The target was thioredoxin, with the sequence: MSTQNLTAADFESTITGEGITLVDFWASWCGPCRMFAPVYEAASEKHPDIVFGKIDTEAEQQLSAAAGITSIPTLMAFRDGILVFSQPGALPAAALEQVITAVRGLDMDDVRAKVATAQPADA

The starting nanobody, numbered sequentially rather than by an antibody scheme, was: EVQLVESGGGLVQPGGSLRLSCAASGRTSSIMAMAWYRQAPGKGRELVAGITVGYMTDYADSVKGRFTISRDNAKNTLYLQMNSLRPEDTAVYYCAADDFGLILGGGFGGEDGDYWGQGTLVTVSS

Folding the sequences together gives this model.
Amino acid sequence: MSTQNLTAADFESTITGEGITLVDFWASWCGPCRMFAPVYEAASEKHPDIVFGKIDTEAEQQLSAAAGITSIPTLMAFRDGILVFSQPGALPAAALEQVITAVRGLDMDDVRAKVATAQPADA
Amino acid sequence: EVQLVESGGGLVQPGGSLRLSCAASGRTSSIMAMAWYRQAPGKGRELVAGITVGYMTDYADSVKGRFTISRDNAKNTLYLQMNSLRPEDTAVYYCAADDFGLILGGGFGGEDGDYWGQGTLVTVSS
């Protein structure tokens, strides 16, 4: 109930907002995706300040290809519009919590500086 | 903000084992991935093994089945268990950490490691 299905129509606006957005790329034929789904849903209940998105890669083939998805499930984490974590494979609950903790602990000024490495900002 | 200190290197005979450690200190709560790299004499630095905060691991083909990467989050320590060592494993081994992205080459974003240790020498010689 706390997770939301994303499509090409709302993906960009969802991930570019302030705060943390997780995205689970999945498909119904995928056994590991079905094992990860209850872990993801439970985490969404514990973290109401985080957007827990889901993308059905069968319904969103073009979006998934543009995102570079080559295996499922894949978890991505965005913070303040920046992709900060991407990992293929289902995660157990403890691992997912560690990912969330790491994303919350990011110094976003440092992250923005690193994103700008080809054209570093003068500070 | 993050300091990495390697230990555990040394001289070992072919077929032997070593365990490398990398102690991380400072602002470690934001580390998204850690890795071991190595640099043999006259060669470039190469990835040996990496581990994400989500415990996904990856290994260079040359070390698969012989080396195991692990981390102890309570001690902020990264390990590399090296078994069945060969002379070609001789190198300086470096610990690296990245506080965003996937430094293992998997997804969007990521850079070469943001923080590096000074290295620890492993010599495999009969």

All structures and outcomes described here were computed, and none was measured.

## Variant 1: L104Y and G113F

The first variant combined L104Y and G113F in the binder's CDR3 and was predicted to bind more tightly than the starting design. Neither original residue had a steady contact with the target. Afterwards, Y104 only grazed the target's L83 and F113 still made no lasting contact, so the contacts did little to explain the gain or assign it to either swap. Both were carried forward in the new parent.

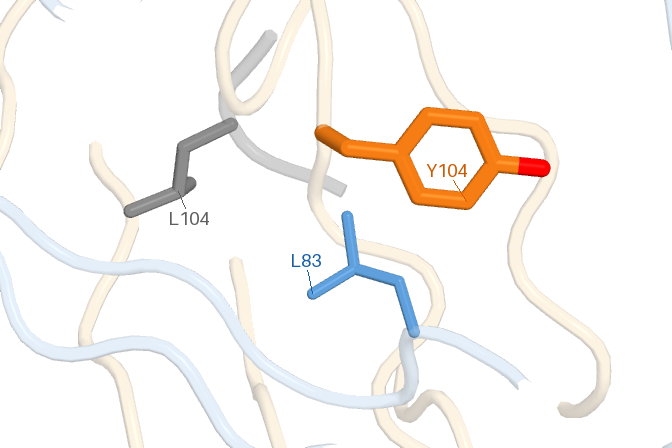
L104Y beside target L83, with the old binder laid onto the new pose, the old side chain in gray, the new one in orange and the target residue in blue. Throughout, dashed lines are the polar contacts of just the one model drawn; the text follows the consensus of the predictions, so the two can differ.

## Variant 2: G101M

With G101M introduced into CDR3, the predicted affinity fell below the parent's. The glycine had formed a backbone-to-backbone hydrogen bond with the target's strand residue V84, whereas methionine merely brushed V84, F85 and S86. Glycine's conformational freedom may have been what let the two backbones pair. The swap was dropped.

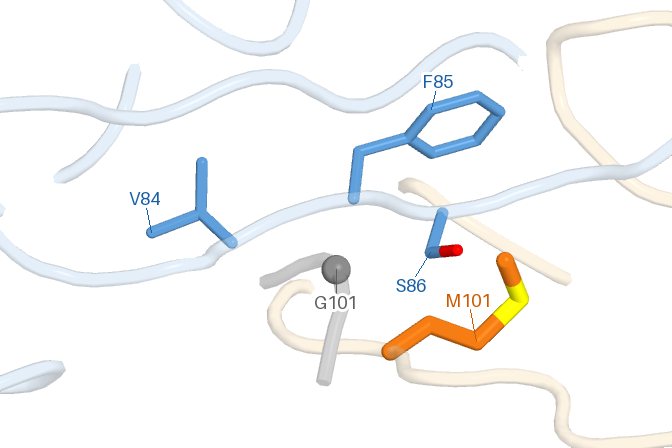
G101M with target residues V84, F85 and S86.

## Variant 3: T52E

Introducing T52E into CDR2 lowered predicted binding, and the parent was retained. T52 had hydrogen-bonded to the target's Q87, but the glutamate variant could not be placed on the target with confidence. A longer, charged side chain was probably a poor substitute for threonine's closely held hydroxyl.

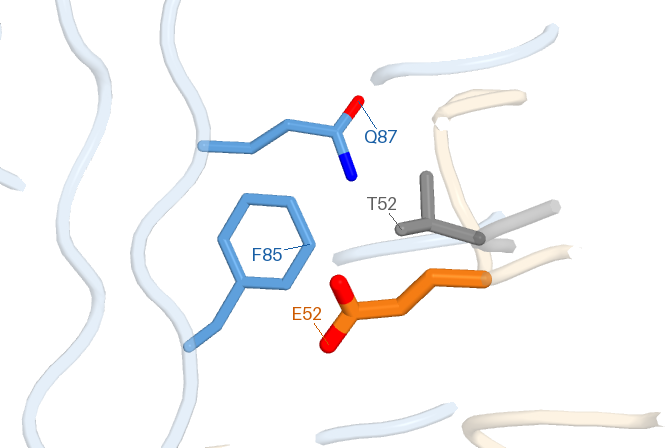
T52E with target residues F85 and Q87.

## Variant 4: T52W and D114A

Pairing T52W in CDR2 with D114A in CDR3 gave a binder predicted to be far looser than the parent. No reliable pose emerged. Tryptophan replaced the threonine that bonded to the target's Q87, while alanine removed an aspartate that lay against the target's K114 and formed a salt bridge with it. Either loss could have mattered, and neither swap was kept.

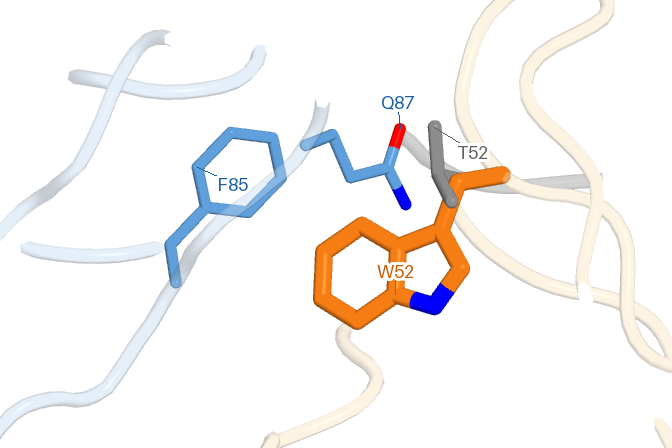
T52W beside the target's F85 and Q87.

## Variant 5: S29T and V53M

With S29T in CDR1 and V53M in CDR2, the computed affinity fell sharply, and both were discarded. S29 had only skimmed the target's A102, whereas V53 had nestled between the target's strand residue F85 and helix residues Q98, V99 and A102. Methionine may have been too long for that space, but the variant's pose was uncertain and the two effects could not be separated.

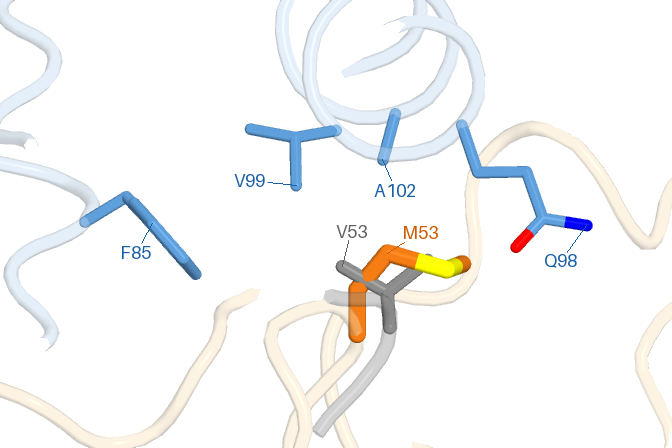
V53M among target residues F85, Q98, V99 and A102.

## Variant 6: G110E

Introducing G110E into CDR3 greatly raised predicted binding, and this variant became the parent. Neither glycine nor glutamate held a steady contact with the target, so the benefit was presumably indirect, perhaps through loop shape or overall charge. Elsewhere, binder R27 gained a salt bridge with target D110, binder T52 settled against target F85, and binder D99 gained a backbone hydrogen bond to target K114. Binder V53 lost its contact with target Q98.

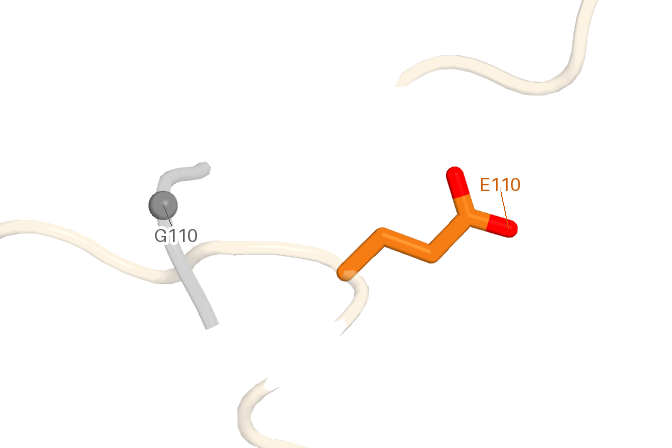
G110E, with the old binder laid onto the new pose and no target residue near enough to be drawn.

## Variant 7: G106I and D114E

The CDR3 swaps G106I and D114E together yielded a far looser predicted binder, and the parent stood. Binder position 106 had no stable target contact before or after, and E114 preserved the salt bridge to the target's K114. However, binder D99 lost its backbone hydrogen bond to K114 and lay near the like-charged target D110, although binder V53 regained target Q98. A less favorable CDR3 arrangement was a plausible cause, attributable to neither swap alone.

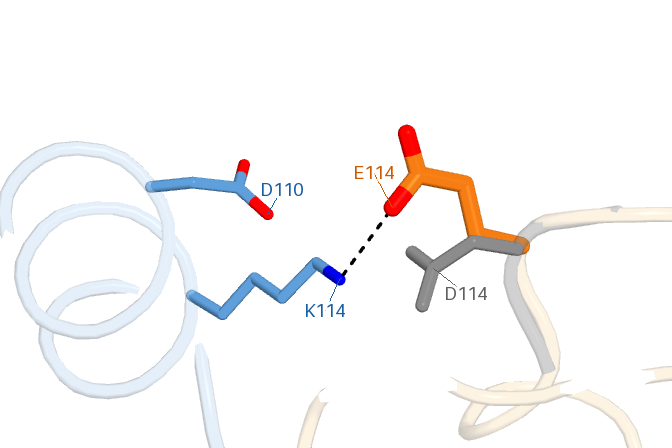
D114E near target D110 and K114, with the old binder laid onto the new pose.

## Variant 8: R27L

With R27L introduced into CDR1, the predicted affinity rose, and the swap was carried forward. Arginine had formed salt bridges with the target's D107 and D110, while leucine made no persistent contact. The nearby binder residue S29 now rested against target L106 and D107 and hydrogen-bonded to the D107 backbone. This closer fit may have outweighed the loss of both salt bridges and of binder D99's backbone hydrogen bond to target K114.

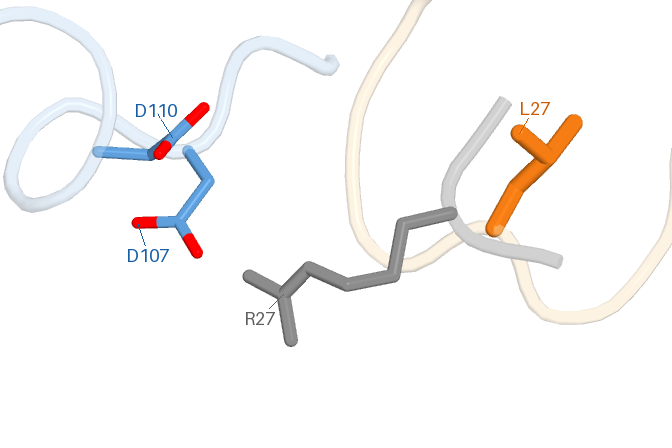
R27L with target residues D107 and D110.

## Variant 9: F100Y

Introducing F100Y into CDR3 left predicted binding about the same, so the parent was kept. Phenylalanine had lain against the target's I82, V84, V111, K114 and V115, a largely hydrophobic patch. Tyrosine retained V111 and K114, and binder S29 lost its contact with target L106. The shared aromatic ring apparently sufficed, with no evident benefit from the hydroxyl.

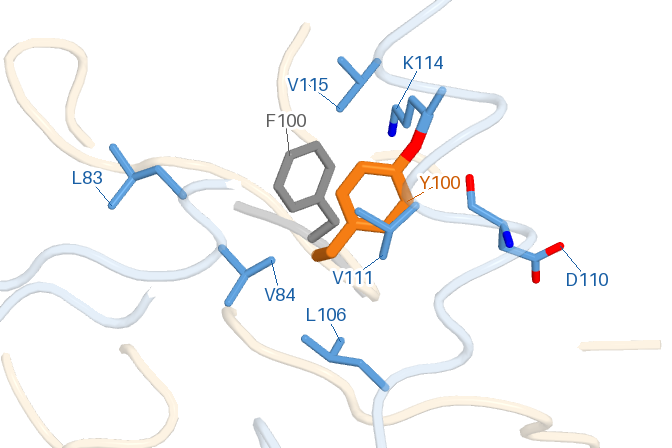
F100Y with target residues including V84, V111, K114 and V115.

## Variant 10: G54L

The CDR2 swap G54L produced a binder expected to be far looser than the parent, and it was rejected. Glycine had sat lightly against the target's F85, Q87, L91, A95 and V99, where strand and helix meet. The leucine variant had no dependable pose. Although these surroundings were mostly hydrophobic, they probably left no room for a branched side chain.

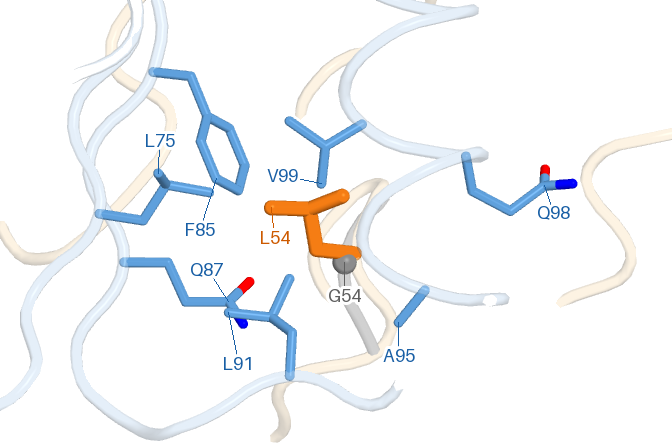
G54L laid onto the earlier design's pose, with target residues including F85, Q87, L91, A95 and V99.

## Variant 11: G54E

With G54E introduced, the modelled affinity dropped steeply, and glycine was retained. Its light contacts around the target's F85 and V99 gave way to a complex that could not be confidently modelled. Burying a charge there would be costly, but since leucine had also fared badly, size was the likelier common problem.

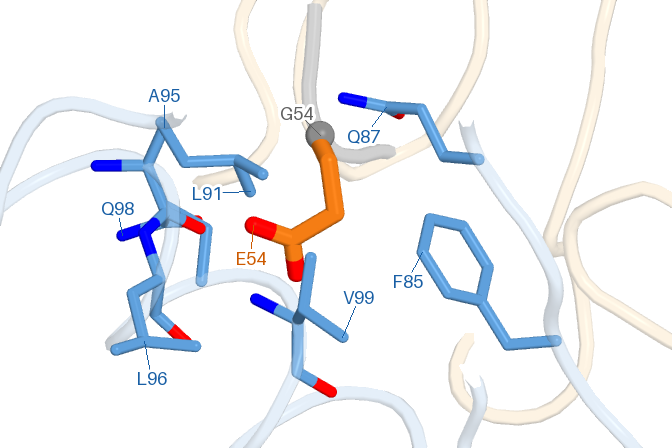
G54E laid onto the earlier design's pose, near target residues including F85, L91, A95 and V99.

## Variant 12: V53W

Introducing V53W into CDR2 greatly lowered predicted binding, and the parent was unchanged. Valine had fitted against the target's F85, V99 and A102, while tryptophan yielded no trustworthy pose. As the variant containing V53M had hinted, this site seemed to suit a compact hydrophobic residue better than a large one.

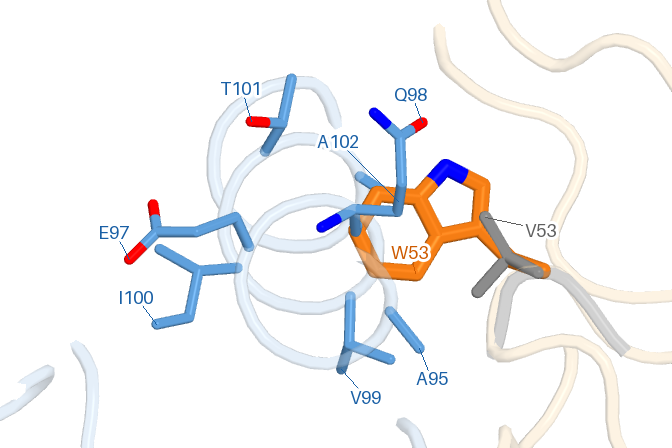
V53W laid onto the earlier design's pose, with target residues including Q98, V99 and A102.

## Variant 13: G54W

The G54W variant was computed to be a far looser binder than the parent and was set aside. The largest side chain replaced a glycine that had just reached the target's F85, A95 and V99, and the binder's placement became uncertain. Aliphatic, acidic and aromatic replacements had all been costly, suggesting a need for glycine's small size or its backbone geometry.

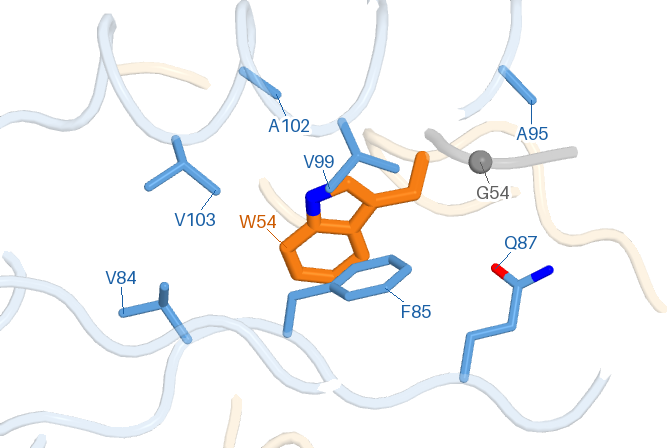
G54W among target residues including F85, Q87, A95 and V99.

## Variant 14: T52P and Y115R

With T52P in CDR2 and Y115R in CDR3, the predicted affinity fell far below the parent's, and neither was kept. T52 had leaned on the target's F85 and bonded to Q87, while Y115 had only brushed the target's D110 and K114. Proline lacks a hydroxyl and constrains the backbone, which could have disturbed CDR2. No reliable pose was available, however, and the arginine may also have contributed.

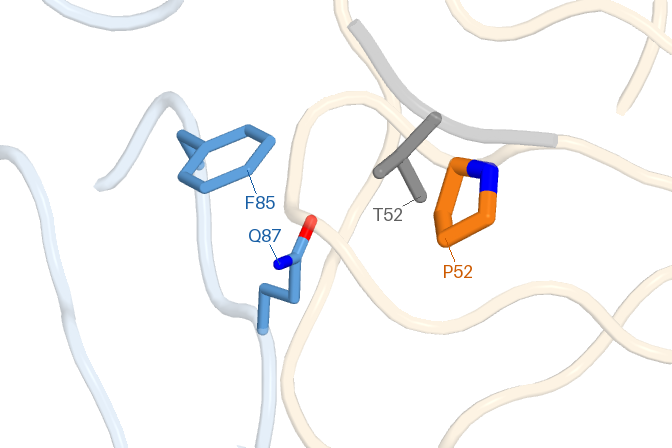
T52P laid onto the earlier design's pose, beside target F85 and Q87.

## Variant 15: T52W

Introducing T52W alone sharply lowered predicted binding, so threonine stayed. In place of its contact with the target's F85 and hydrogen bond to Q87, there was no well-defined binding arrangement. Glutamate, proline and tryptophan all lack threonine's small hydroxyl-bearing side chain, which this site appeared to favor. T52W could thus have accounted for the loss in variant 4, leaving the effect of D114A unknown.

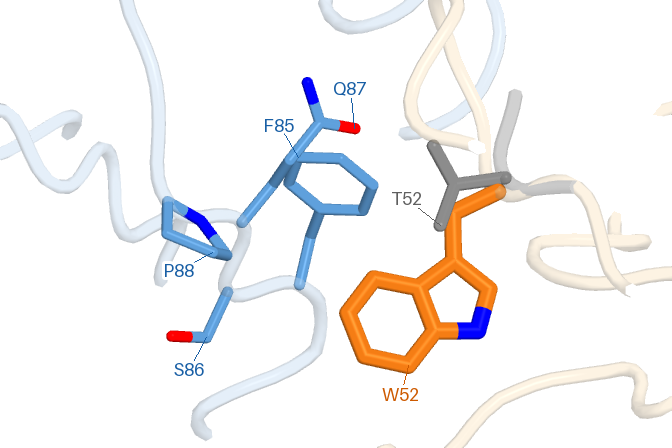
T52W laid onto the earlier design's pose, with target residues F85, S86, Q87 and P88.

## Variant 16: S30R

The CDR1 swap S30R resulted in a far looser predicted binder and was not adopted. Serine had touched the target's A102 and hydrogen-bonded to the backbone of A102 and G105, at the end of a helix. Arginine lay against target D110 instead. Binder S29, F100 and L102 lost their packing against target D107, V115 and V84, respectively. Added contacts between binder D99 and target K114 evidently did not compensate.

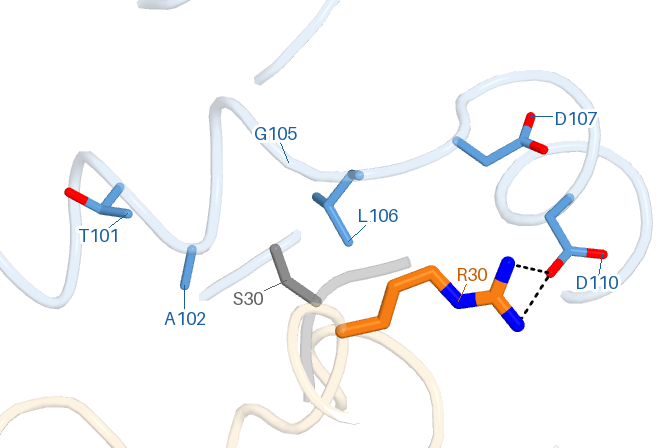
S30R with target residues including A102, G105, D107 and D110.

## Variant 17: Y104L

With Y104L restoring the original CDR3 leucine, the predicted affinity held roughly steady, and the parent kept its tyrosine. Tyrosine had rested on the target's L83, whereas leucine reached M76 and S86, so each apparently found a serviceable surface. This hinted that G113F had mattered in variant 1, although that swap was never tested alone and the parent had since changed.

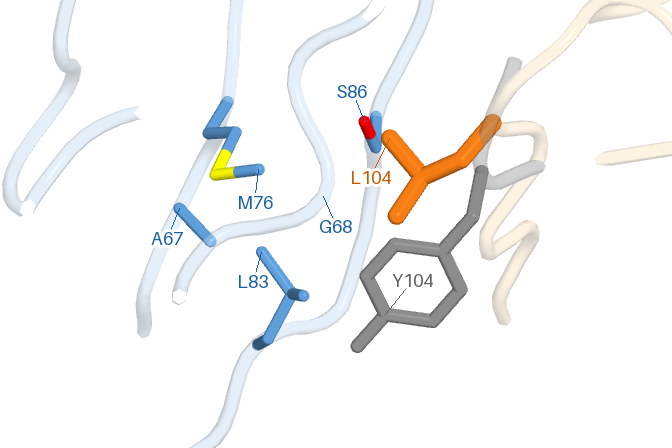
Y104L with target residues including M76, L83 and S86.

## Variant 18: S30V

Introducing S30V into CDR1 greatly reduced predicted binding, and the parent was retained. Valine still touched the target's A102 but made none of serine's hydrogen bonds to A102 and G105. Binder S29 lost its packing against target L106 and D107, and binder M32 exchanged target F85 for V103. Since both valine and arginine lost those hydrogen bonds, serine probably served to anchor CDR1.

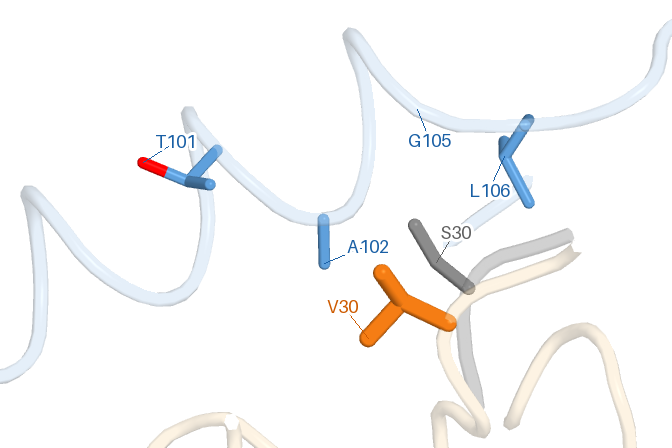
S30V with target residues T101, A102, G105 and L106.

## The resulting design and the target's preferences

The best design in the series was variant 8, which carried R27L, L104Y, G110E and G113F. It was predicted to bind far more tightly than the starting design, and its interface was modelled with moderate confidence.

Its sequence was: EVQLVESGGGLVQPGGSLRLSCAASGLTSSIMAMAWYRQAPGKGRELVAGITVGYMTDYADSVKGRFTISRDNAKNTLYLQMNSLRPEDTAVYYCAADDFGLIYGGGFGEEDFDYWGQGTLVTVSS

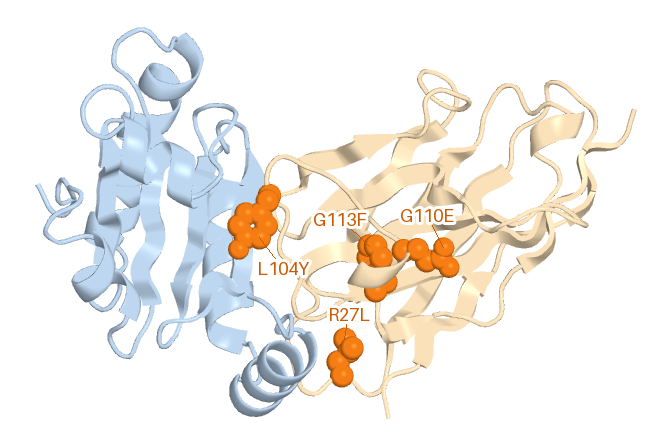
The whole final complex, with the target in pale blue, the binder in pale orange and the side chains that differ from the start as orange spheres.

The predictions favored small, closely fitting residues where CDR1 and CDR2 met thioredoxin. These were serine at binder position 30, bonding to the target backbone at A102 and G105; threonine at 52, against target F85 and Q87; valine at 53, against target F85, V99 and A102; and glycine at 54. Every variant that altered one of these positions was predicted to bind more weakly, so added bulk, added charge and lost hydroxyls were the changes to avoid there. Binder M32, Y55, M56 and N73 also contacted the target but were never varied.

In CDR3, the predictions favored glycine over methionine at 101, and accepted either phenylalanine or tyrosine at 100 and either tyrosine or leucine at 104. The binder's acidic D98, D99 and D114 all formed salt bridges with the target's K114, although no variant isolated their value. The predicted gains came from positions that ended up with little or no direct contact, most clearly glutamate at 110 and leucine at 27. Overall, the predictions favored preserving the snug core of the interface while adjusting the loop residues around it.